The surface that this antibody Fv covered ran across several strands, their neighbouring loops and part of a helix on UPF0102 protein EDC63_11773, from Pseudomonadota. Every structure and every effect on binding described here was computed, not measured.

The target sequence: MKTTGDQAELLAASYLQKQGLNLLEKNYRCRYGEIDLILRDQKTLVFAEVRLRRNLNFGGAASSITPQKQTRLILTAQHFLGSQHNPPPCRFDVVLLNELSLTNIEWIKNAFGQ

The starting antibody: VH: QVQLQQSDAELVKPGASVKISCKASGYNFTFHPMHWAKQKPEQGLEWIGYILAFFDLIKYNEKFKGKATLTADKSSSTAYMQLNSLTSEDSAVYFCKRRTHGHWGQGTTLTVSS VL: DIQMTQSPASLSVSVGETVTITCRASENIDDLLAWYQQKQGKSPQLLVYAASRLADGVPSRFSGSGSGTQYSLKINSLQSEDFGSYYCQHYADWPYTFGGGTRLEIK

Here is the predicted structure of the unmutated complex.
Amino acid sequence: MKTTGDQAELLAASYLQKQGLNLLEKNYRCRYGEIDLILRDQKTLVFAEVRLRRNLNFGGAASSITPQKQTRLILTAQHFLGSQHNPPPCRFDVVLLNELSLTNIEWIKNAFGQ
Amino acid sequence: QVQLQQSDAELVKPGASVKISCKASGYNFTFHPMHWAKQKPEQGLEWIGYILAFFDLIKYNEKFKGKATLTADKSSSTAYMQLNSLTSEDSAVYFCKRRTHGHWGQGTTLTVSS
Amino acid sequence: DIQMTQSPASLSVSVGETVTITCRASENIDDLLAWYQQKQGKSPQLLVYAASRLADGVPSRFSGSGSGTQYSLKINSLQSEDFGSYYCQHYADWPYTFGGGTRLEIK
């Protein structure tokens, strides 16, 4: 049985693929952290964090990722990329689900990082 | 219906080079990392590296830098691993694998003998 | 590099028995450990990832456990199809490394 977080990730992946992105990897993990989804948007490598708004237990900023979490996501992305002479353009996105369905999804491109 | 079909077994002389192929079908080959592993009967499995063809991302286990060269042909959906300056220590079965936890090819046996 | 020490190297058992295979990592790998089964002449197949999560289609007689540096794969009520080799692998950092393997043979 899939967890609520697993279900949210499946819905977010489905949503992004319908928007024209291609899913490359799910739940990429290393000792620095985890990236929920790794995708291609044209020539850009996208690292997406999936959030379910109702699990946040309040109406806080939907796209807000703590500095600690941002650092772990960046380190994990760097781990995935390895050392490259010509790294591809990359970005970090947030997909916020307001419920476990394909309705009312917020996709925030370039939510943080450089 | 993901399938990874590797090239046939090779028998080669020390000092030669060999190029092992891994032809992918059932998915978009360029959008997923392709990993390679070496298996010797008495020493088990070793991870060699990966290639993500669309972005030209390549990561090697340092042990195999200079020994192995990973490439891909996007038009034929085929990943390649070239092994150089072969010695008896290179005799092994070599596998390709899609993603960190994905499908494996059937293996290619390499025998290096004088 | 993180070293994975797997034991036992081989085990001779009968159908219906329960088996435990262990892996020790040279440092904490934060449950970033997979178990593979390899039947003779075949490629490895994923059984367990994240130390304890069963891969899709894997029978419930398989279970993984452990944390930190100590991990185990348990096989309850062995079936004839379970004989073969087993490997652990960490994926906490580069390079990924494997345990030395366990050959599980019919008694």

Numbering is sequential along each chain. Antibody residues are marked heavy or light, and unmarked residues belong to the target. At the outset, the heavy chain covered L24, E25, R40 and the stretch from F80 to P88, while the light chain met R29 to R31 and H79. Each mutant was compared with the reference, the best design up to that point.

## Mutant 1: heavy 100

With heavy T100R, in CDR-H3, predicted affinity was higher. Threonine had hydrogen-bonded to E25. Arginine instead lay against Y28 and hydrogen-bonded to the R29 backbone, so its longer reach probably suited this strand. Light D93 also gained a hydrogen bond to Y32. This became the reference.

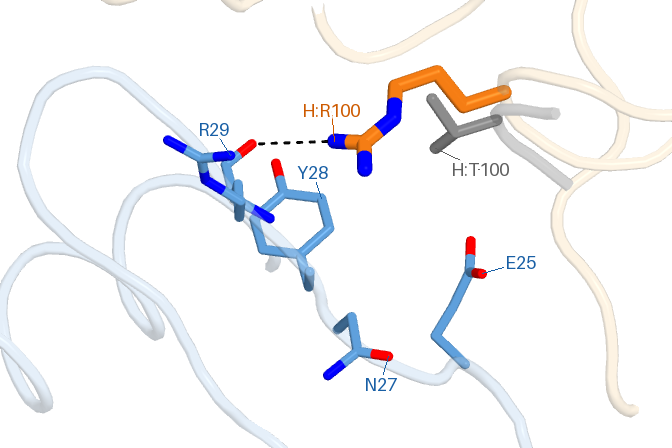
Heavy T100R near E25, Y28 and R29, with the old side chain gray, the new one orange and target residues blue. Each close-up shows one of several predicted models, with close polar atoms joined by dashes; the text follows the consensus of the predictions, so the two can differ.

## Mutant 2: heavy 57 and 100

Heavy L57G with heavy R100S was predicted to diminish binding sharply. No reliable complex emerged, so the reason is an inference: glycine gave up the leucine that had rested against L81, Q84 and P88, and serine lacked arginine's reach.

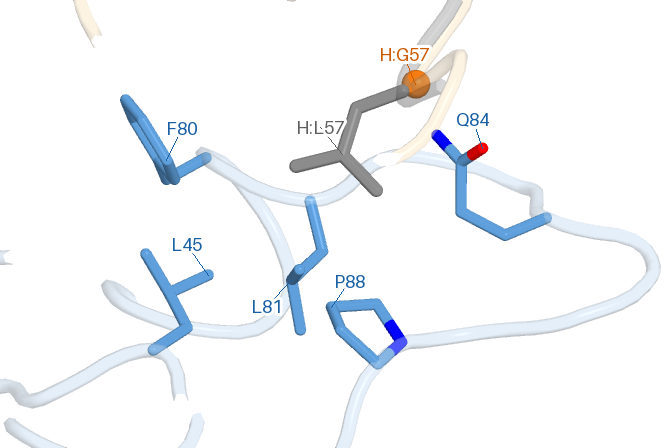
Heavy L57G, overlaid on the reference pose, near L81, Q84 and P88.

## Mutant 3: heavy 54 and 59, light 53

Heavy F54Y, heavy K59L and light R53K were together predicted to be harmless, though no improvement. Tyrosine kept the ring against R40 and added hydrogen bonds to R40 and the Q42 backbone. The other two positions had only grazed the target. The reference stayed.

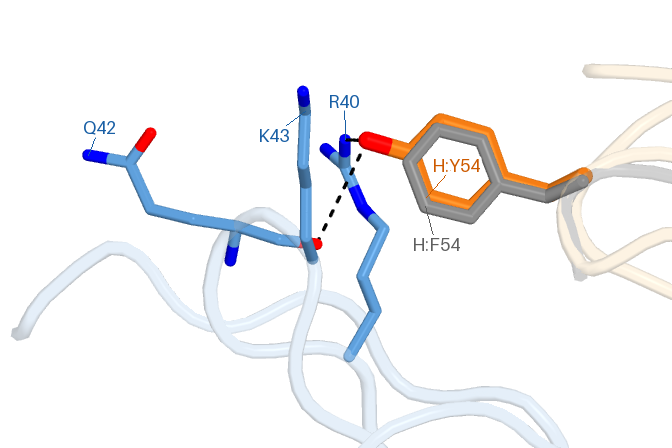
Heavy F54Y beside R40, Q42 and K43.

## Mutant 4: heavy 58, light 94

Predicted affinity was far lower with heavy I58L and light W94E, and the binding mode was uncertain. Heavy I58 had bonded to Q84 through its backbone, which leucine could also offer. The likelier cost was losing the CDR-L3 tryptophan, which had both covered and hydrogen-bonded to H79.

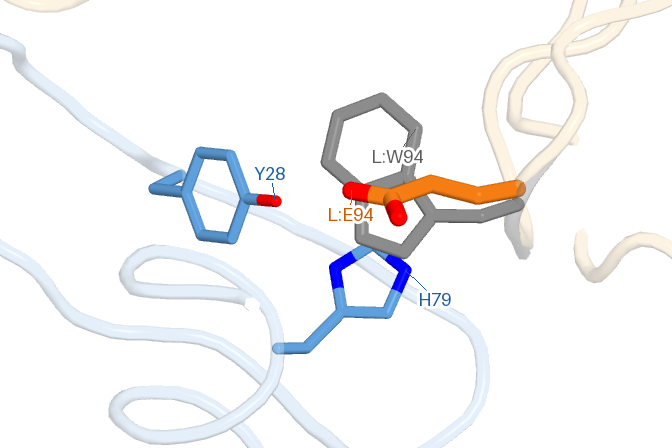
Light W94E, overlaid on the reference pose, near Y28 and H79.

## Mutant 5: heavy 50

Heavy Y50Q, alone, was expected to reduce affinity. This CDR-H2 tyrosine had hydrogen-bonded to the backbone of F80, in the helix, whereas glutamine made no lasting contact. Polarity alone seemed insufficient; the long, rigid ring probably held the hydroxyl where it was needed.

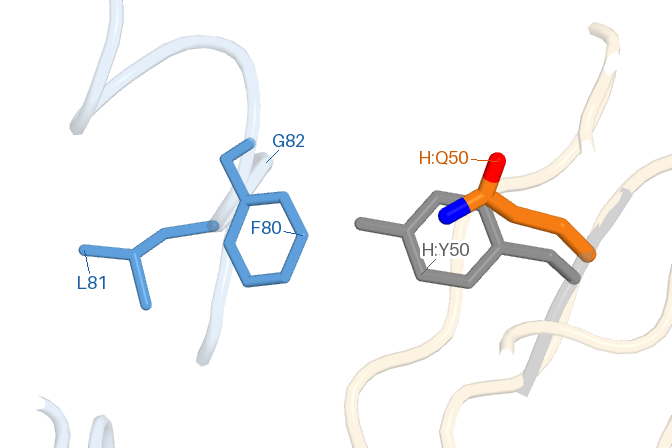
Heavy Y50Q next to F80, L81 and G82.

## Mutant 6: heavy 100, light 92

The pair heavy R100Q and light A92T was predicted to be harmful. Glutamine still lay against Y28 but lost the bond to the R29 backbone. Threonine kept the main-chain bond to R31 and added some packing, leaving arginine's removal as the more plausible cause.

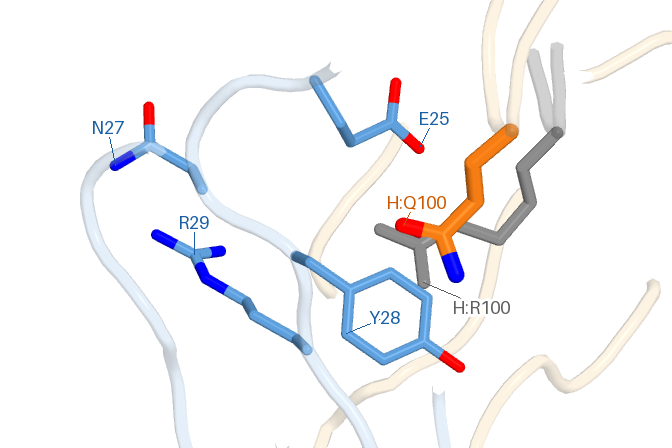
Heavy R100Q with E25, Y28 and R29.

## Mutant 7: heavy 54 and 56

Heavy F54H plus heavy D56N was expected to reduce affinity greatly. The phenylalanine had leaned on R40 and Q42, while the aspartate had only skimmed Q84. A smaller, more polar ring may have fitted poorly, but without a dependable model the cause remained open.

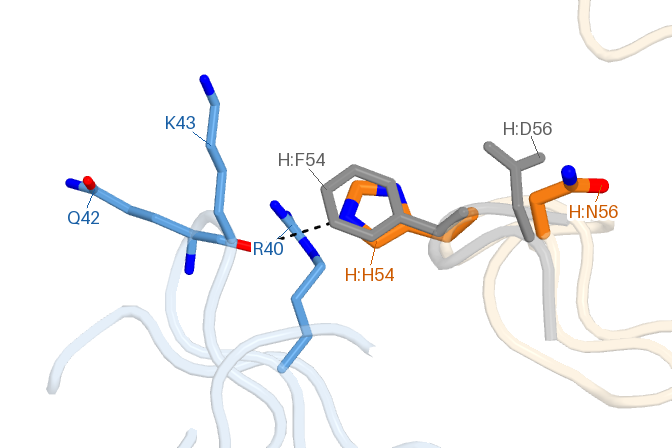
Heavy F54H and D56N near R40, Q42 and K43.

## Mutant 8: heavy 31 and 55, light 92

For heavy F31Y, heavy F55L and light A92L, predicted affinity was much lower. The antibody could not be placed with confidence. Both phenylalanines had touched L24 and R40, and heavy F55 had also reached T44, L45 and P88. Leucine may have underfilled that site, though any of the replacements could have contributed.

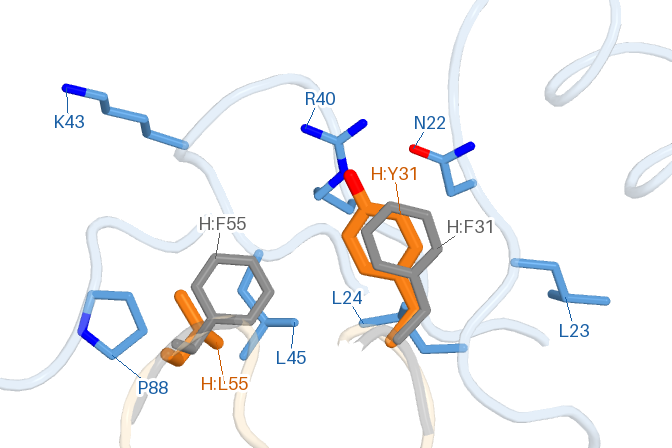
Heavy F55L and F31Y, overlaid on the reference pose, near L24, R40, L45 and P88.

## Mutant 9: heavy 50, 57 and 100

Combining heavy Y50T, L57R and R100Y was predicted to be very harmful, and gave no trustworthy structure. It removed the side chains that had bonded to the F80 and R29 backbones and put a charge beside nonpolar L81 and P88. These effects could not be separated.

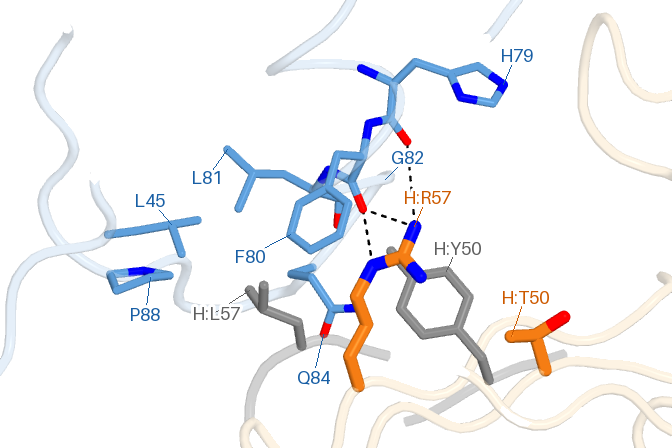
Heavy L57R and Y50T around F80, L81, Q84 and P88.

## Mutant 10: heavy 31 and 56

Heavy F31D with heavy D56E was predicted to boost binding. In CDR-H1, phenylalanine had simply rested against N22, L24 and R40. Aspartate stayed against L24, hydrogen-bonded to N22 and formed a salt bridge with R40. Heavy 56 remained peripheral, so charge pairing was the likely benefit. Both replacements entered the reference.

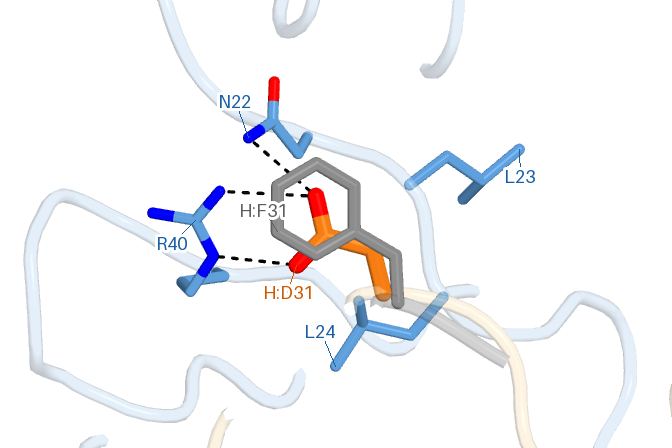
Heavy F31D among N22, L24 and R40.

## Mutant 11: heavy 31 and 99, light 27

Heavy D31Y, heavy R99Y and light E27F were expected to reduce affinity severely. The complex was too uncertain to interpret, but aromatic rings had replaced the acids that paired with R40 and R31, as well as the arginine that met L24 and E25. Lost charge complementarity was a plausible explanation.

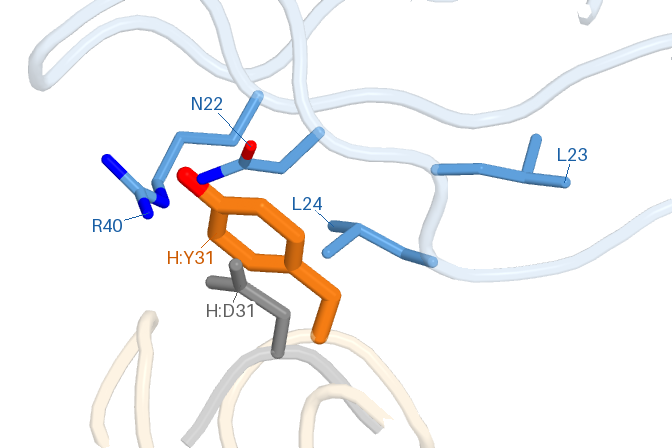
Heavy D31Y, overlaid on the reference pose, near N22, L24 and R40.

## Mutant 12: heavy 31, light 94

Predicted affinity was lower for heavy D31F with light W94Y. Restoring phenylalanine removed the R40 salt bridge and the N22 hydrogen bond, again suggesting that this site preferred an acid. Tyrosine kept the packing and backbone bond at H79, but exchanged the bond to its side chain for one to Y28.

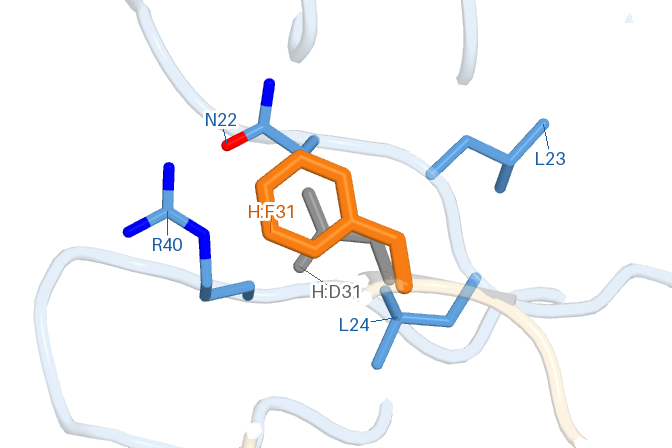
Heavy D31F facing N22, L24 and R40.

## Mutant 13: heavy 31 and 54, light 94

Heavy D31F, heavy F54W and light W94F were predicted to diminish binding markedly. Heavy 31 again lost its polar bonds. Heavy W54 stayed against R40 but traded K43 for a bond to the Q42 backbone. Light F94 still touched H79, yet its ring could not hydrogen-bond, which may explain the steeper drop than in the preceding mutant.

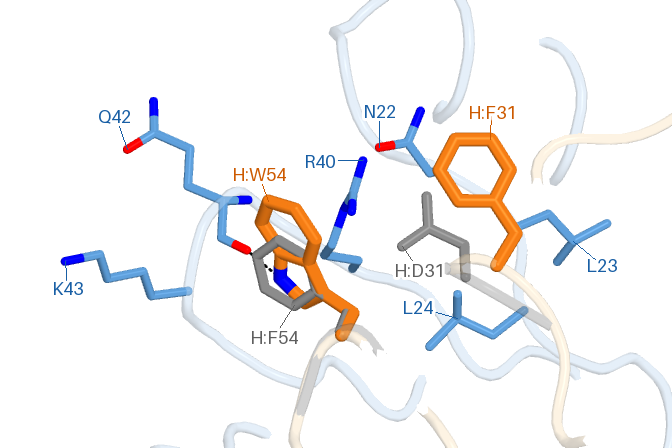
Heavy D31F and F54W with N22, R40, Q42 and K43.

## Mutant 14: heavy 28 and 55

With heavy N28S and heavy F55L, predicted affinity was far lower. The asparagine had only brushed N22 and R40, and serine made no stable contact. Leucine retained K43, L45 and P88 but lost R40 and T44. As both mutants carrying heavy F55L fared badly, this site probably needed the broader aromatic ring.

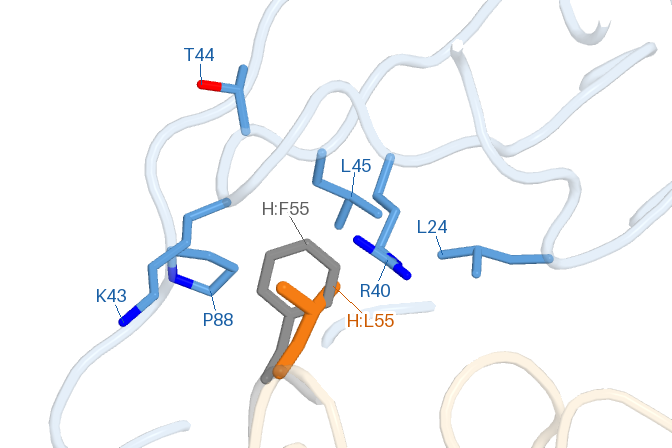
Heavy F55L amid R40, K43, T44, L45 and P88.

## Mutant 15: heavy 30, light 30 and 96

Heavy T30A, light D30G and light Y96L were expected to enhance affinity. In CDR-L1, aspartate had hardly reached R29 and R31, whereas glycine hydrogen-bonded to R29 through its backbone, perhaps by letting the loop settle closer. Neither of the other new residues held a contact. Elsewhere, heavy Y50 and K59 engaged G82, and heavy R99 formed a salt bridge with E25. Credit could not be divided, and all three replacements were carried forward.

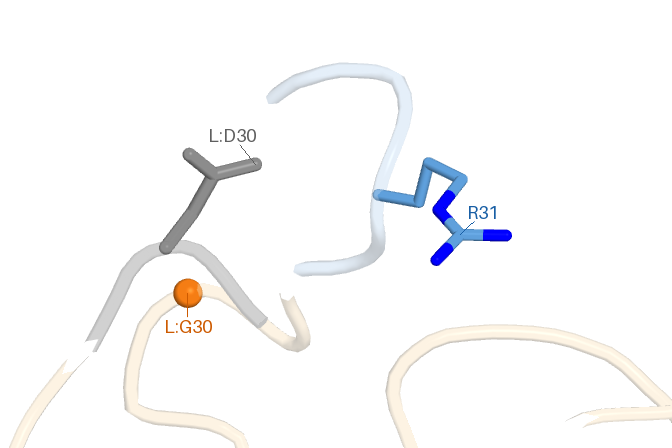
Light D30G near R31.

## Mutant 16: heavy 54, light 91

Heavy F54T with light Y91D was predicted to be harmful. Threonine scarcely reached R40 and lost K43, suggesting that it was too small to stand in for the ring. Light 91 stayed at the margin near R29, where the new acid formed no salt bridge.

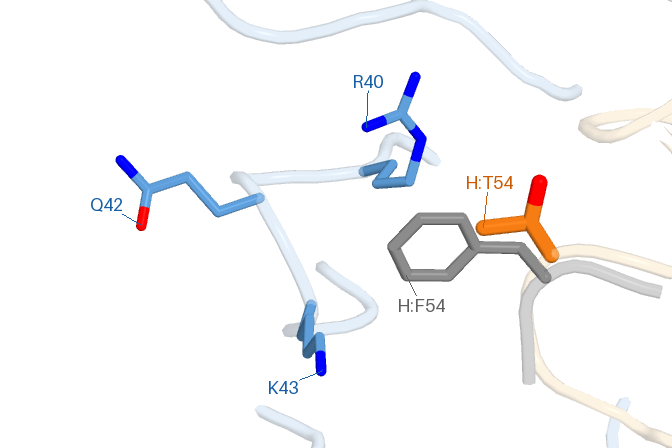
Heavy F54T alongside R40, Q42 and K43.

## Mutant 17: heavy 33 and 52, light 93

Predicted affinity was much lower after heavy P33S, heavy L52I and light D93K. Heavy 33 remained marginal, and isoleucine still touched F80. Light D93, however, had paired with R31 and hydrogen-bonded to Y32. Lysine lost both bonds and brought a positive charge next to R31, making repulsion the leading suspect.

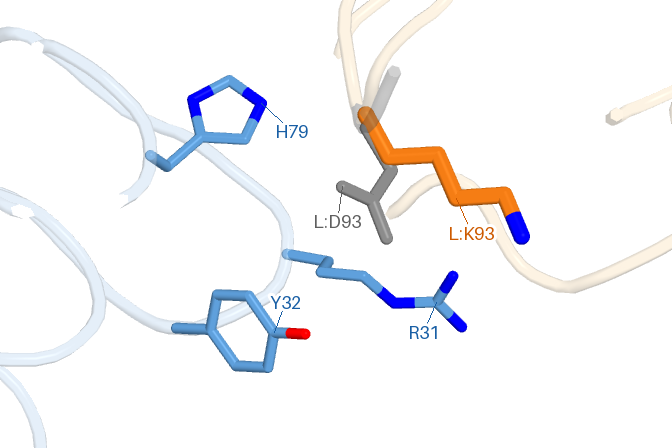
Light D93K beside R31, Y32 and H79.

## Mutant 18: light 92

Light A92S left predicted affinity essentially unchanged. The bond to R31 ran from backbone to backbone, and serine preserved it, which probably explains the tolerance. The reference was retained.

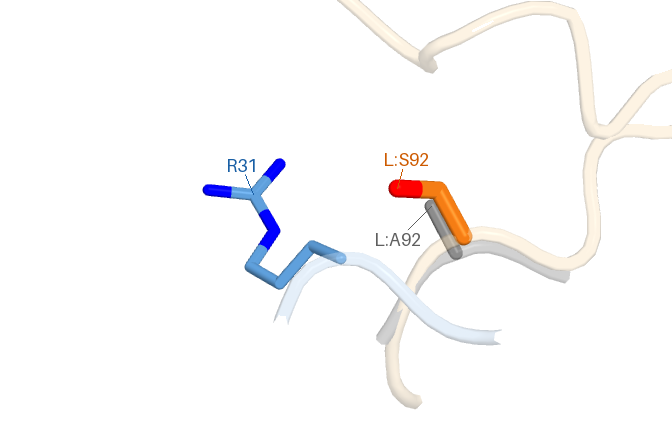
Light A92S next to R31.

## What the target asked of a binder

The best design was mutant 15, with heavy T30A, F31D, D56E and T100R and light D30G and Y96L. Its interface was modelled with confidence, and its predicted affinity was far higher than at the start.

Its sequence: VH: QVQLQQSDAELVKPGASVKISCKASGYNFADHPMHWAKQKPEQGLEWIGYILAFFELIKYNEKFKGKATLTADKSSSTAYMQLNSLTSEDSAVYFCKRRRHGHWGQGTTLTVSS VL: DIQMTQSPASLSVSVGETVTITCRASENIGDLLAWYQQKQGKSPQLLVYAASRLADGVPSRFSGSGSGTQYSLKINSLQSEDFGSYYCQHYADWPLTFGGGTRLEIK

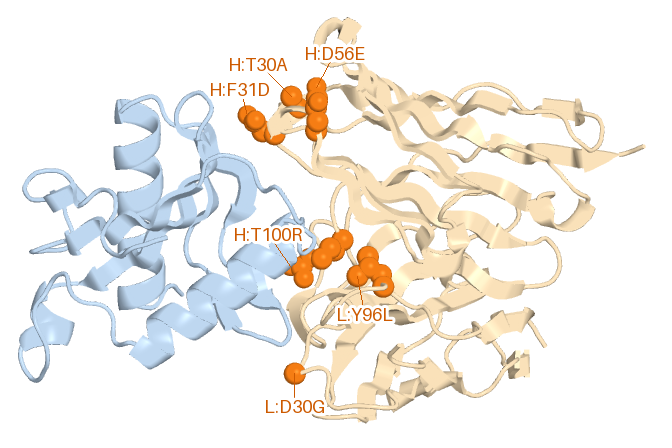
The final complex, with the target pale blue, the antibody pale orange and side chains that differ from the start as orange spheres.

The predictions favored matching the target's charges: aspartate at heavy 31 for R40, acids at light 27 and 93 for R31, and arginine at heavy 99 for E25. At heavy 100, they favored an arginine that could lie along Y28 and reach the R29 backbone.

They also favored a large hydrophobic face on CDR-H2: phenylalanine or tyrosine at heavy 54, phenylalanine at heavy 55, and leucine at heavy 57 against L81 and P88. By the helix, the preference was for rings that could hydrogen-bond, with tyrosine at heavy 50 and tryptophan at light 94. Small residues suited the backbone contacts at light 30 and 92.

Many of these preferences were inferred from combined replacements. With that caution, the predictions argued against shrinking the CDR-H2 rings, removing the hydrogen bonds to H79, replacing paired charges with aromatics, or placing a positive charge beside R31.